Biochemist: The site includes a phenylalanine wedged in sequence between two acidic residues. It belongs to our target, a CHCH domain-containing protein from Caryophyllales: MAASAVDAVGEPIPTSAVLMASSKHIGLRCHGENVEFLKCKKKDSNPEKCLDKGNQVTRCVFGLLRDLHQRCTKEMDSYVGCMYYHTNEFDLCRKEQQEFEKACPLE

The starting design is a 68-residue minibinder: EDFRDRFDDKEVRELIKALTKFLQKKSSGGGDEDDRDKIIEVGAVLAIDPPDPEVQEEILKLLEALVD

Structure prediction before any mutation:
Amino acid sequence: MAASAVDAVGEPIPTSAVLMASSKHIGLRCHGENVEFLKCKKKDSNPEKCLDKGNQVTRCVFGLLRDLHQRCTKEMDSYVGCMYYHTNEFDLCRKEQQEFEKACPLE
Amino acid sequence: EDFRDRFDDKEVRELIKALTKFLQKKSSGGGDEDDRDKIIEVGAVLAIDPPDPEVQEEILKLLEALVD
């Protein structure tokens, strides 16, 4: 089973492995959106009150995942495959992480 | 557009397991601080559109524990 970050039409597949492999890039590009969502949820536990903030996170993350896969196809899929195989253990995939970050620098 | 039905219950549960495991590592004095930050960012993404409110609350509680 090939673990790919996108489906047959090129849309990101937000599996746990894909999100975990991209997490550092998410934290740099989408941190502001994540923070605004978490602030909203801490202030108001009603799910409907924070839907707009949640949609902003979703758009940022999916845009980022598309960008990463276009720029770093093999490296991203390799890191995603490693995380999938090892059930999201960061410690077991540091080599793949380094290759991915070399191909798609955090800046 | 509607993100609520995009996350499979299995994927949400896999990330809850990863969060819980990392919290146990932190309790034992282990765990990489960079990995903690990464898990928090992913947890926030999953908390946006969980399959139900109980799962959302579970994710939010785990994230709060990781911050402290």

How do they meet?

Structural biologist: The binder's second helix runs from that phenylalanine, target Phe90, past target Met20 and Leu19 to target Phe37, with the other two helices alongside. Every structure and binding effect we discuss is computed, not measured. Each trial mutates the baseline, meaning the best binder so far.

Biochemist: Tell me what p.Asp35Phe/p.Ala47Ile does to affinity for the target.

Structural biologist: It lowers predicted affinity sharply, and the variant cannot be placed reliably. In the baseline, Asp35 rests against target Phe90 and forms a salt bridge with target Arg94, which phenylalanine cannot do. Ala47 only grazes target Phe37, and isoleucine may crowd that spot. Either mutation could be responsible.

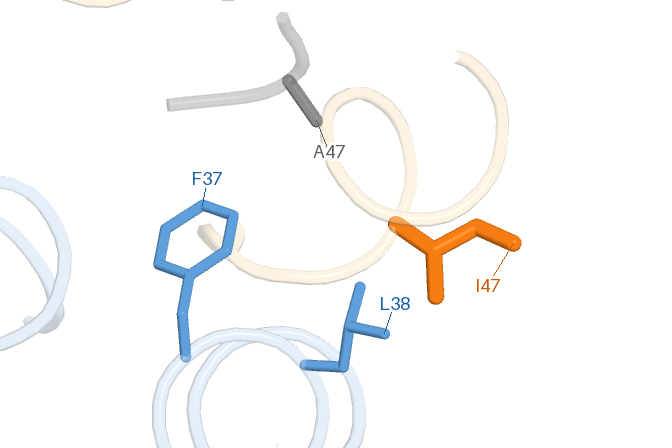
The p.Ala47Ile variant laid onto the baseline pose near target Phe37 and Leu38, with the old side chain gray, the new one orange and target residues blue. In every panel, a dashed line is a polar contact in that particular model; the text follows the consensus of the predictions, so the two can differ.

Biochemist: Evaluate p.Glu64Asp: better binder, worse binder, or equivalent?

Structural biologist: Equivalent, as predicted. Glu64, on the third helix, has no lasting target contact, whereas aspartate forms a salt bridge with target Lys42. Exposed ion pairs often add little, because water competes for both charges. The baseline stays.

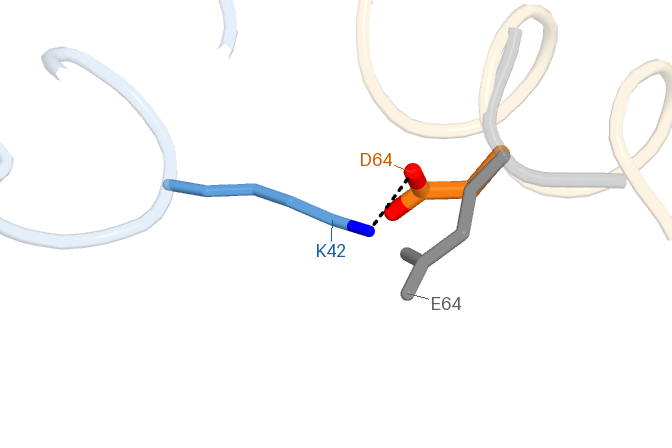
The p.Glu64Asp mutation beside target Lys42.

Biochemist: Tag the p.Glu11Arg/p.Leu63Ser variant as better, worse or a tie.

Structural biologist: Far worse in the prediction, with no dependable binding arrangement. Glu11, on the first helix, touches target Thr15 and hydrogen-bonds to target Ser16, including its backbone. Arginine is a poor substitute for a hydrogen-bond acceptor. Leu63 merely brushes target Leu38, though serine might also weaken the binder's own helix.

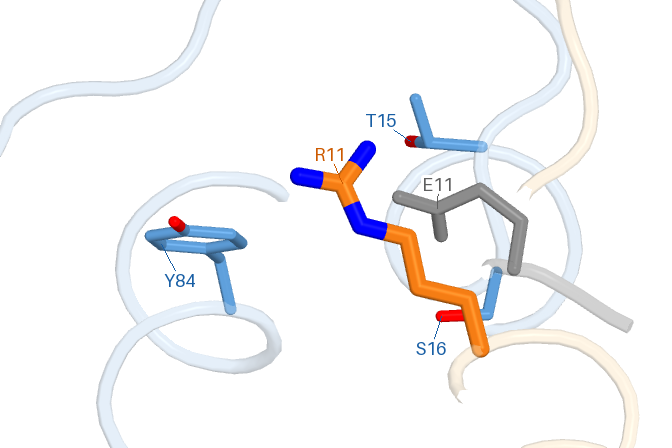
The p.Glu11Arg mutation with target Thr15, Ser16 and Tyr84.

Biochemist: If the binder carried p.Glu41Leu/p.Ile48Tyr, would its binding get stronger?

Structural biologist: No, it is expected to weaken, and its placement becomes uncertain. Glu41 lies over target Gly27 and hydrogen-bonds to target His31 and Asn34, which leucine's side chain cannot do. Ile48 nestles among target Phe37, Gly54 and Val57, where tyrosine may be too bulky.

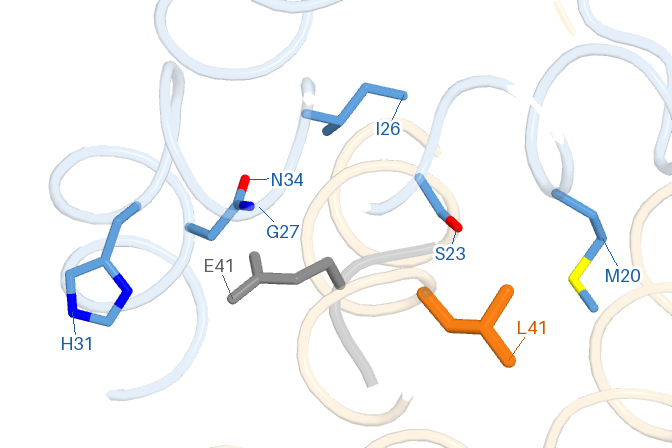
The p.Glu41Leu mutation with target Gly27, His31 and Asn34.

Biochemist: What does p.Phe7Glu/p.Glu41Asn do to affinity?

Structural biologist: Predicted affinity falls steeply, again without a trustworthy model of the complex. Phe7, in the binder's opening loop, covers target Pro14, a nonpolar surface unsuited to a charge. Asparagine at 41 stays polar but may be too short to reach target His31 and Asn34. The two effects cannot be separated.

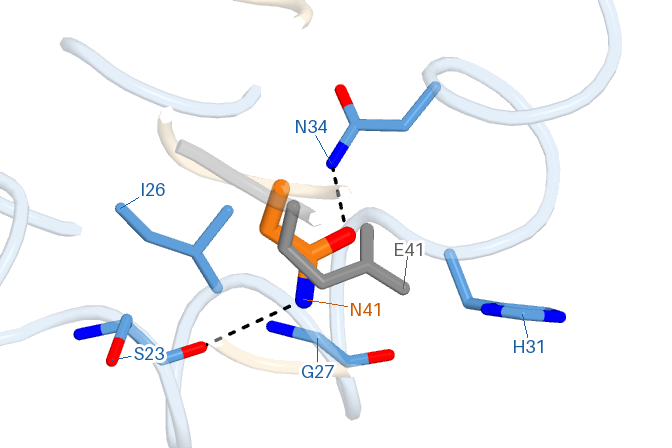
The p.Glu41Asn mutation near target His31 and Asn34.

Biochemist: Evaluate p.Ile48Val: better, worse or equivalent?

Structural biologist: A better binder by prediction, and the new baseline. Valine keeps isoleucine's contacts with target Phe37, Gly54 and Val57 and adds target Thr58, while binder Glu41 settles against target His31. Removing one carbon presumably lets the helix seat more comfortably, which would also fit the tyrosine result.

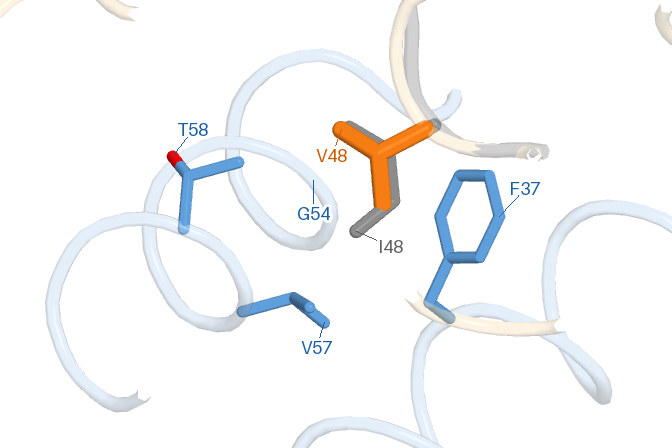
The p.Ile48Val mutation among target Phe37, Gly54, Val57 and Thr58.

Biochemist: How would you tag p.Glu11Asp/p.Lys38Arg?

Structural biologist: Better, as computed, so both carry forward. Asp11 keeps the hydrogen bonds to target Ser16 and now nestles against it, and binder Glu14 bonds there too. Arg38 retains lysine's contacts with target Ser23, Lys24 and Phe90, while adding hydrogen bonds to target Ser23, Tyr79, Gln97 and the Met20 backbone. That suits arginine's broad, donor-rich tip, although neither mutation is isolated. Elsewhere, binder Glu64 pairs with target Lys42, while salt bridges from binder Lys25 to target Asp91 and binder Asp32 to target Arg94 lapse.

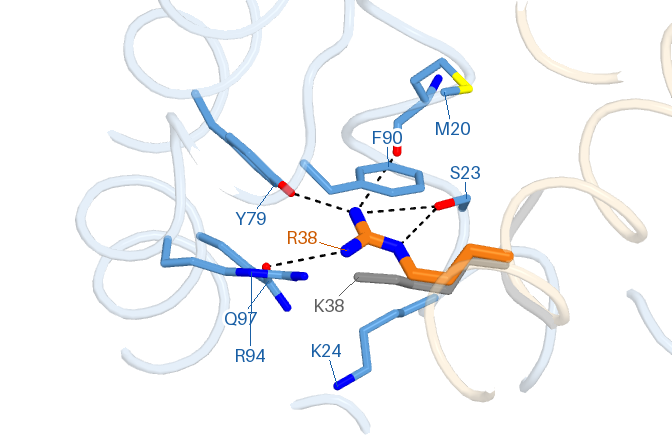
The p.Lys38Arg mutation with target Met20, Ser23, Tyr79, Phe90 and Gln97.

Biochemist: Would p.Phe3Asn/p.Asp35Asn strengthen binding?

Structural biologist: No, it is predicted to weaken greatly, with no reliable placement. Phe3 has no persistent target contact in this baseline. Asn35 keeps aspartate's shape but lacks the charge that pairs with target Arg94. That loss is a plausible cause, though the loop mutation may contribute.

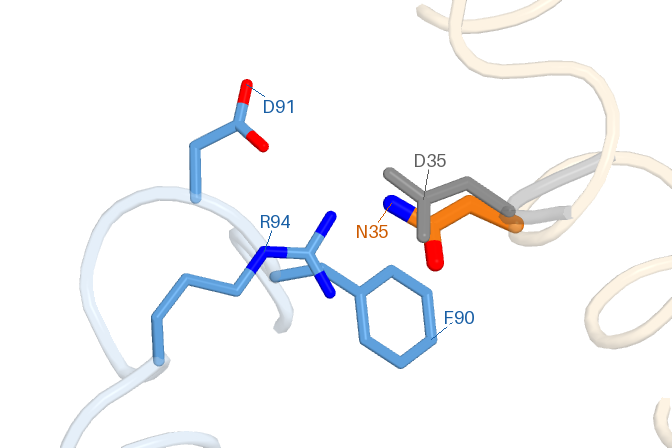
The p.Asp35Asn mutation with target Phe90, Asp91 and Arg94.

Biochemist: Tell me how p.Val42Ile/p.Ala47Gly affects affinity.

Structural biologist: It lowers modelled affinity greatly. Val42 fits against target Leu19, Met20 and Ser23, but isoleucine holds none of them. Gly47 skims target Asn34 instead of Phe37. The whole binder shifts, and its Phe7, Glu14 and Leu15 lose their hold on target Pro14 and Ser16. Isoleucine may overfill a tight space, and glycine may loosen the helix.

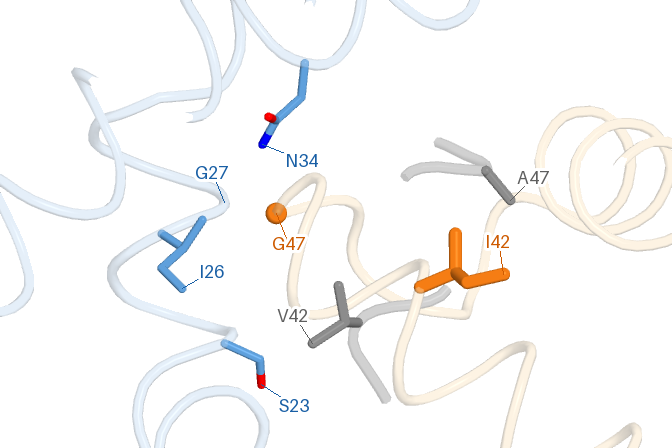
The p.Val42Ile/p.Ala47Gly mutations near target Ser23, Ile26, Gly27 and Asn34, with the old binder laid onto the new pose.

Biochemist: Is p.Glu14Lys/p.Arg38Met better, worse or equivalent?

Structural biologist: A worse binder, by prediction. Met38 still lies against target Ser23, Lys24 and Phe90 but gives up arginine's hydrogen bonds. Lys14 loses glutamate's bond to target Ser16. Binder Phe3 gains target Val61 and binder Lys25 regains target Asp91, apparently without making up for those losses.

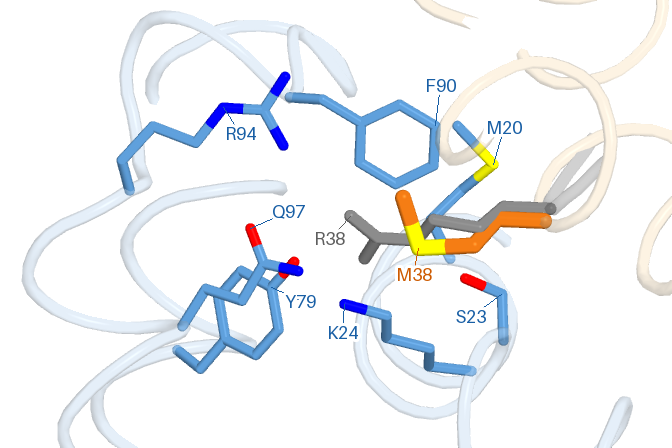
The p.Arg38Met mutation with target Ser23, Lys24, Tyr79, Phe90 and Gln97.

Biochemist: And your tag for p.Glu1Asn/p.Glu64Asp?

Structural biologist: Better in the prediction, and this becomes the baseline. Glu1 has no stable contact, and Asn1 only brushes target Thr58 and Phe62. Position 64 pairs with target Lys42 before and after. Aspartate alone tied earlier, which hints at position 1, but the baseline was different then, and these contacts do not explain the gain.

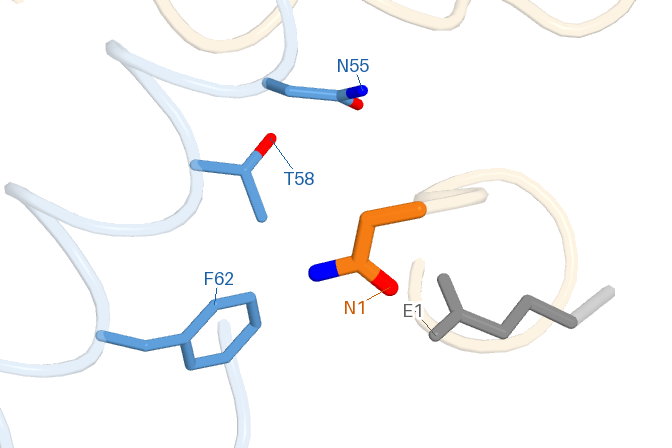
The p.Glu1Asn mutation near target Asn55, Thr58 and Phe62, with the old binder laid onto the new pose.

Biochemist: If the binder carried p.Asp35Arg/p.Val42Ala, would it bind more strongly?

Structural biologist: No, predicted binding is much weaker. Arg35 stays against target Phe90 and pairs with target Asp91, but now faces the like charge of target Arg94. Ala42 keeps target Leu19 and Met20 yet loses Ser23, perhaps leaving a gap. Binder Phe22 also leaves target Phe90, and binder Glu41 loses some of its grip on target His31 and Asn34.

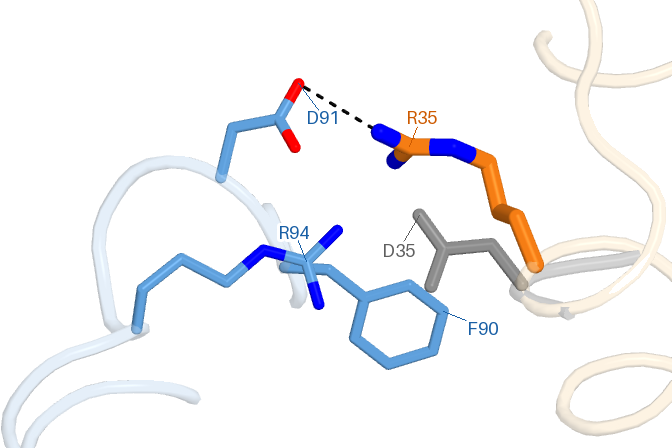
The p.Asp35Arg mutation with target Phe90, Asp91 and Arg94.

Biochemist: What happens to affinity with p.Phe3Leu/p.Arg38Phe?

Structural biologist: It drops heavily in the prediction. In this baseline Phe3 touches target Pro14, Thr58 and Phe62, and leucine preserves that. Phe38 keeps target Ser23 and Lys24 but turns toward target Gly27 and Leu28, abandoning target Phe90 and the hydrogen bonds. As with methionine, losing that polar network is the likelier cause.

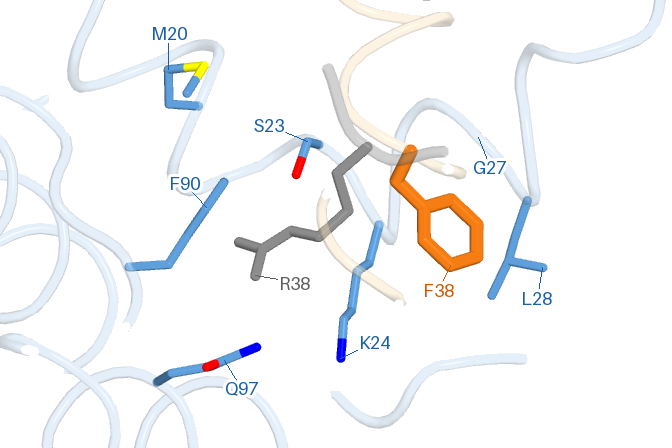
The p.Arg38Phe mutation with target Ser23, Lys24, Gly27, Leu28 and Phe90.

Biochemist: Evaluate p.Phe3Tyr/p.Asp11Arg for me.

Structural biologist: A worse binder, as modelled. Tyr3 loses phenylalanine's hold on target Pro14, Thr58 and Phe62, perhaps because its hydroxyl prefers water. Arg11 still touches target Thr15 but no longer bonds to target Ser16, and binder Phe7 slips off target Leu19. Both mutations remove contacts, so neither takes the blame alone.

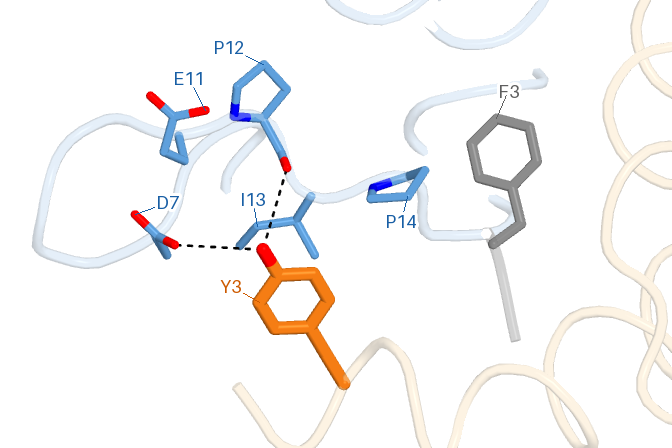
The p.Phe3Tyr mutation near target Pro12, Ile13 and Pro14, with the old binder laid onto the new pose.

Biochemist: Better, worse or a tie for p.Phe7Met/p.Ile39Leu?

Structural biologist: Better by prediction, and both join the baseline. Met7 covers target Pro14 and Leu19, as phenylalanine does. Ile39 touches target Met20 in the preceding baseline, while leucine reaches target Phe90 too, although binder Phe22 lets go of it. Methionine's flexibility or leucine's stronger helix preference may help; the contacts leave that open.

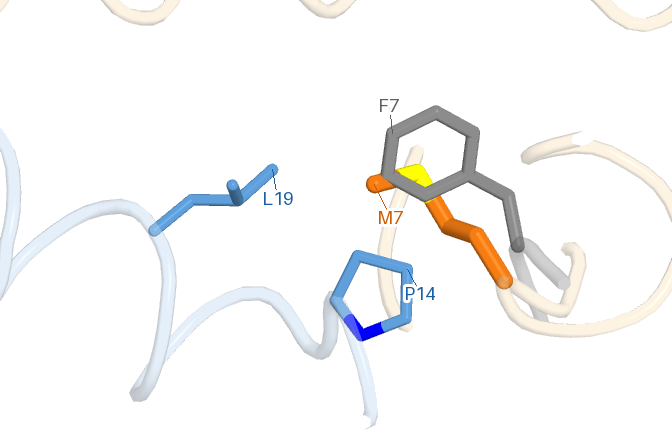
The p.Phe7Met mutation against target Pro14 and Leu19.

Biochemist: Would binding get stronger with p.Asp34Glu?

Structural biologist: No, it is expected to stay about the same. Asp34, on the second helix, hardly reaches target Lys24, while the longer glutamate lies against it and forms a salt bridge. This may be another ion pair that water largely offsets. The baseline stands.

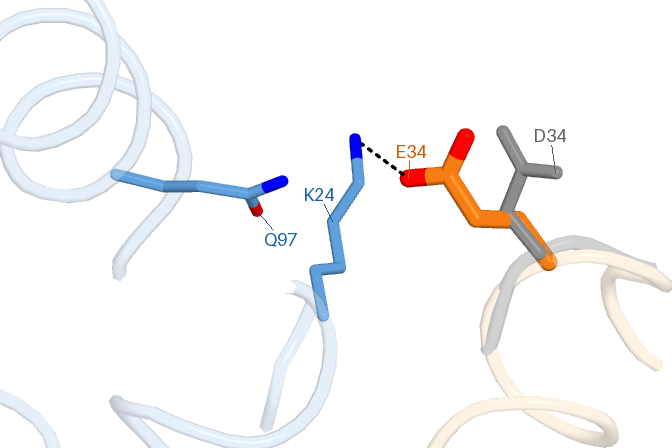
The p.Asp34Glu mutation with target Lys24 and Gln97.

Biochemist: Tell me what p.Asp34Glu/p.Glu54Ala does to affinity.

Structural biologist: It leaves predicted affinity essentially unchanged. Glu34 again pairs with target Lys24, and binder position 54, on the third helix, stays clear of the target with either side chain. Since Glu34 alone also ties, the alanine appears neutral. Neither is kept.

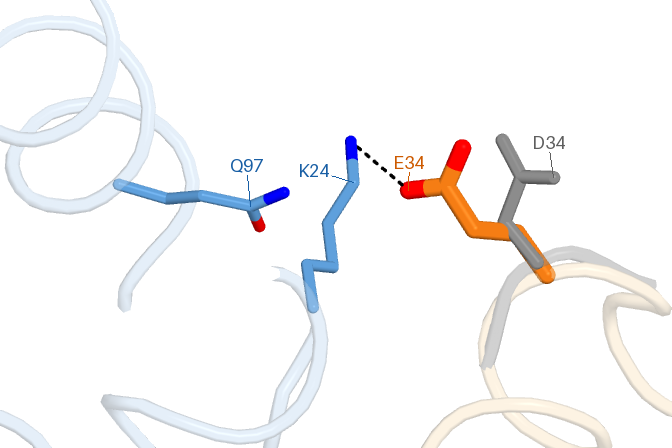
The p.Asp34Glu mutation in the double variant, with target Lys24 and Gln97.

Biochemist: Which design is best overall?

Structural biologist: The one carrying p.Glu1Asn/p.Phe7Met/p.Glu11Asp/p.Lys38Arg/p.Ile39Leu/p.Ile48Val/p.Glu64Asp. It is predicted to bind far better than the start, with a confidently modelled interface. Its sequence is: NDFRDRMDDKDVRELIKALTKFLQKKSSGGGDEDDRDRLIEVGAVLAVDPPDPEVQEEILKLLDALVD

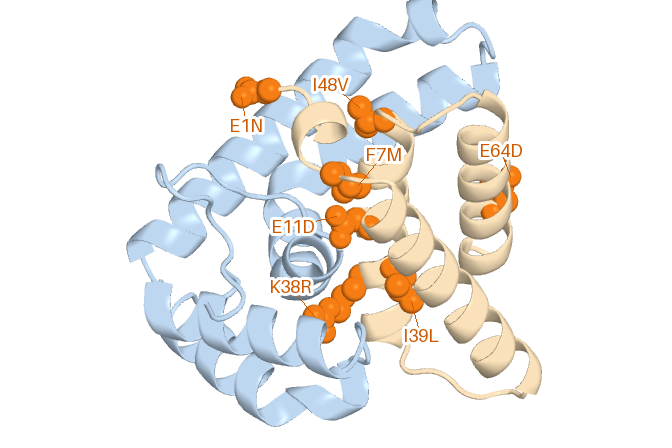
The final complex, with the target pale blue, the binder pale orange and side chains that differ from the start as orange spheres.

Biochemist: So what does this target want from a binder?

Structural biologist: The predictions favor a closely fitted second helix. That means valine at 42 against target Leu19 and Met20, valine at 48 beside target Phe37, and leucine at 39 between target Met20 and Phe90. They favor three polar anchors along it: Asp35 for target Arg94, Arg38 for target Ser23, Tyr79 and Gln97, and Glu41 for target His31 and Asn34. Toward the binder's N-terminus, they favor nonpolar residues at 3 and 7 over target Pro14, and acidic ones at 11 and 14 for target Ser16.

They disfavor variants that remove the negative charge at 35 or 41, put a hydrophobic residue at 38, reverse the charge at 11 or 14, resize 42 or 47, or bring a bulky ring to 48. Those lessons come from paired mutations, so individual blame is uncertain. Added salt bridges to target Lys24 or Lys42 bring little predicted benefit on their own.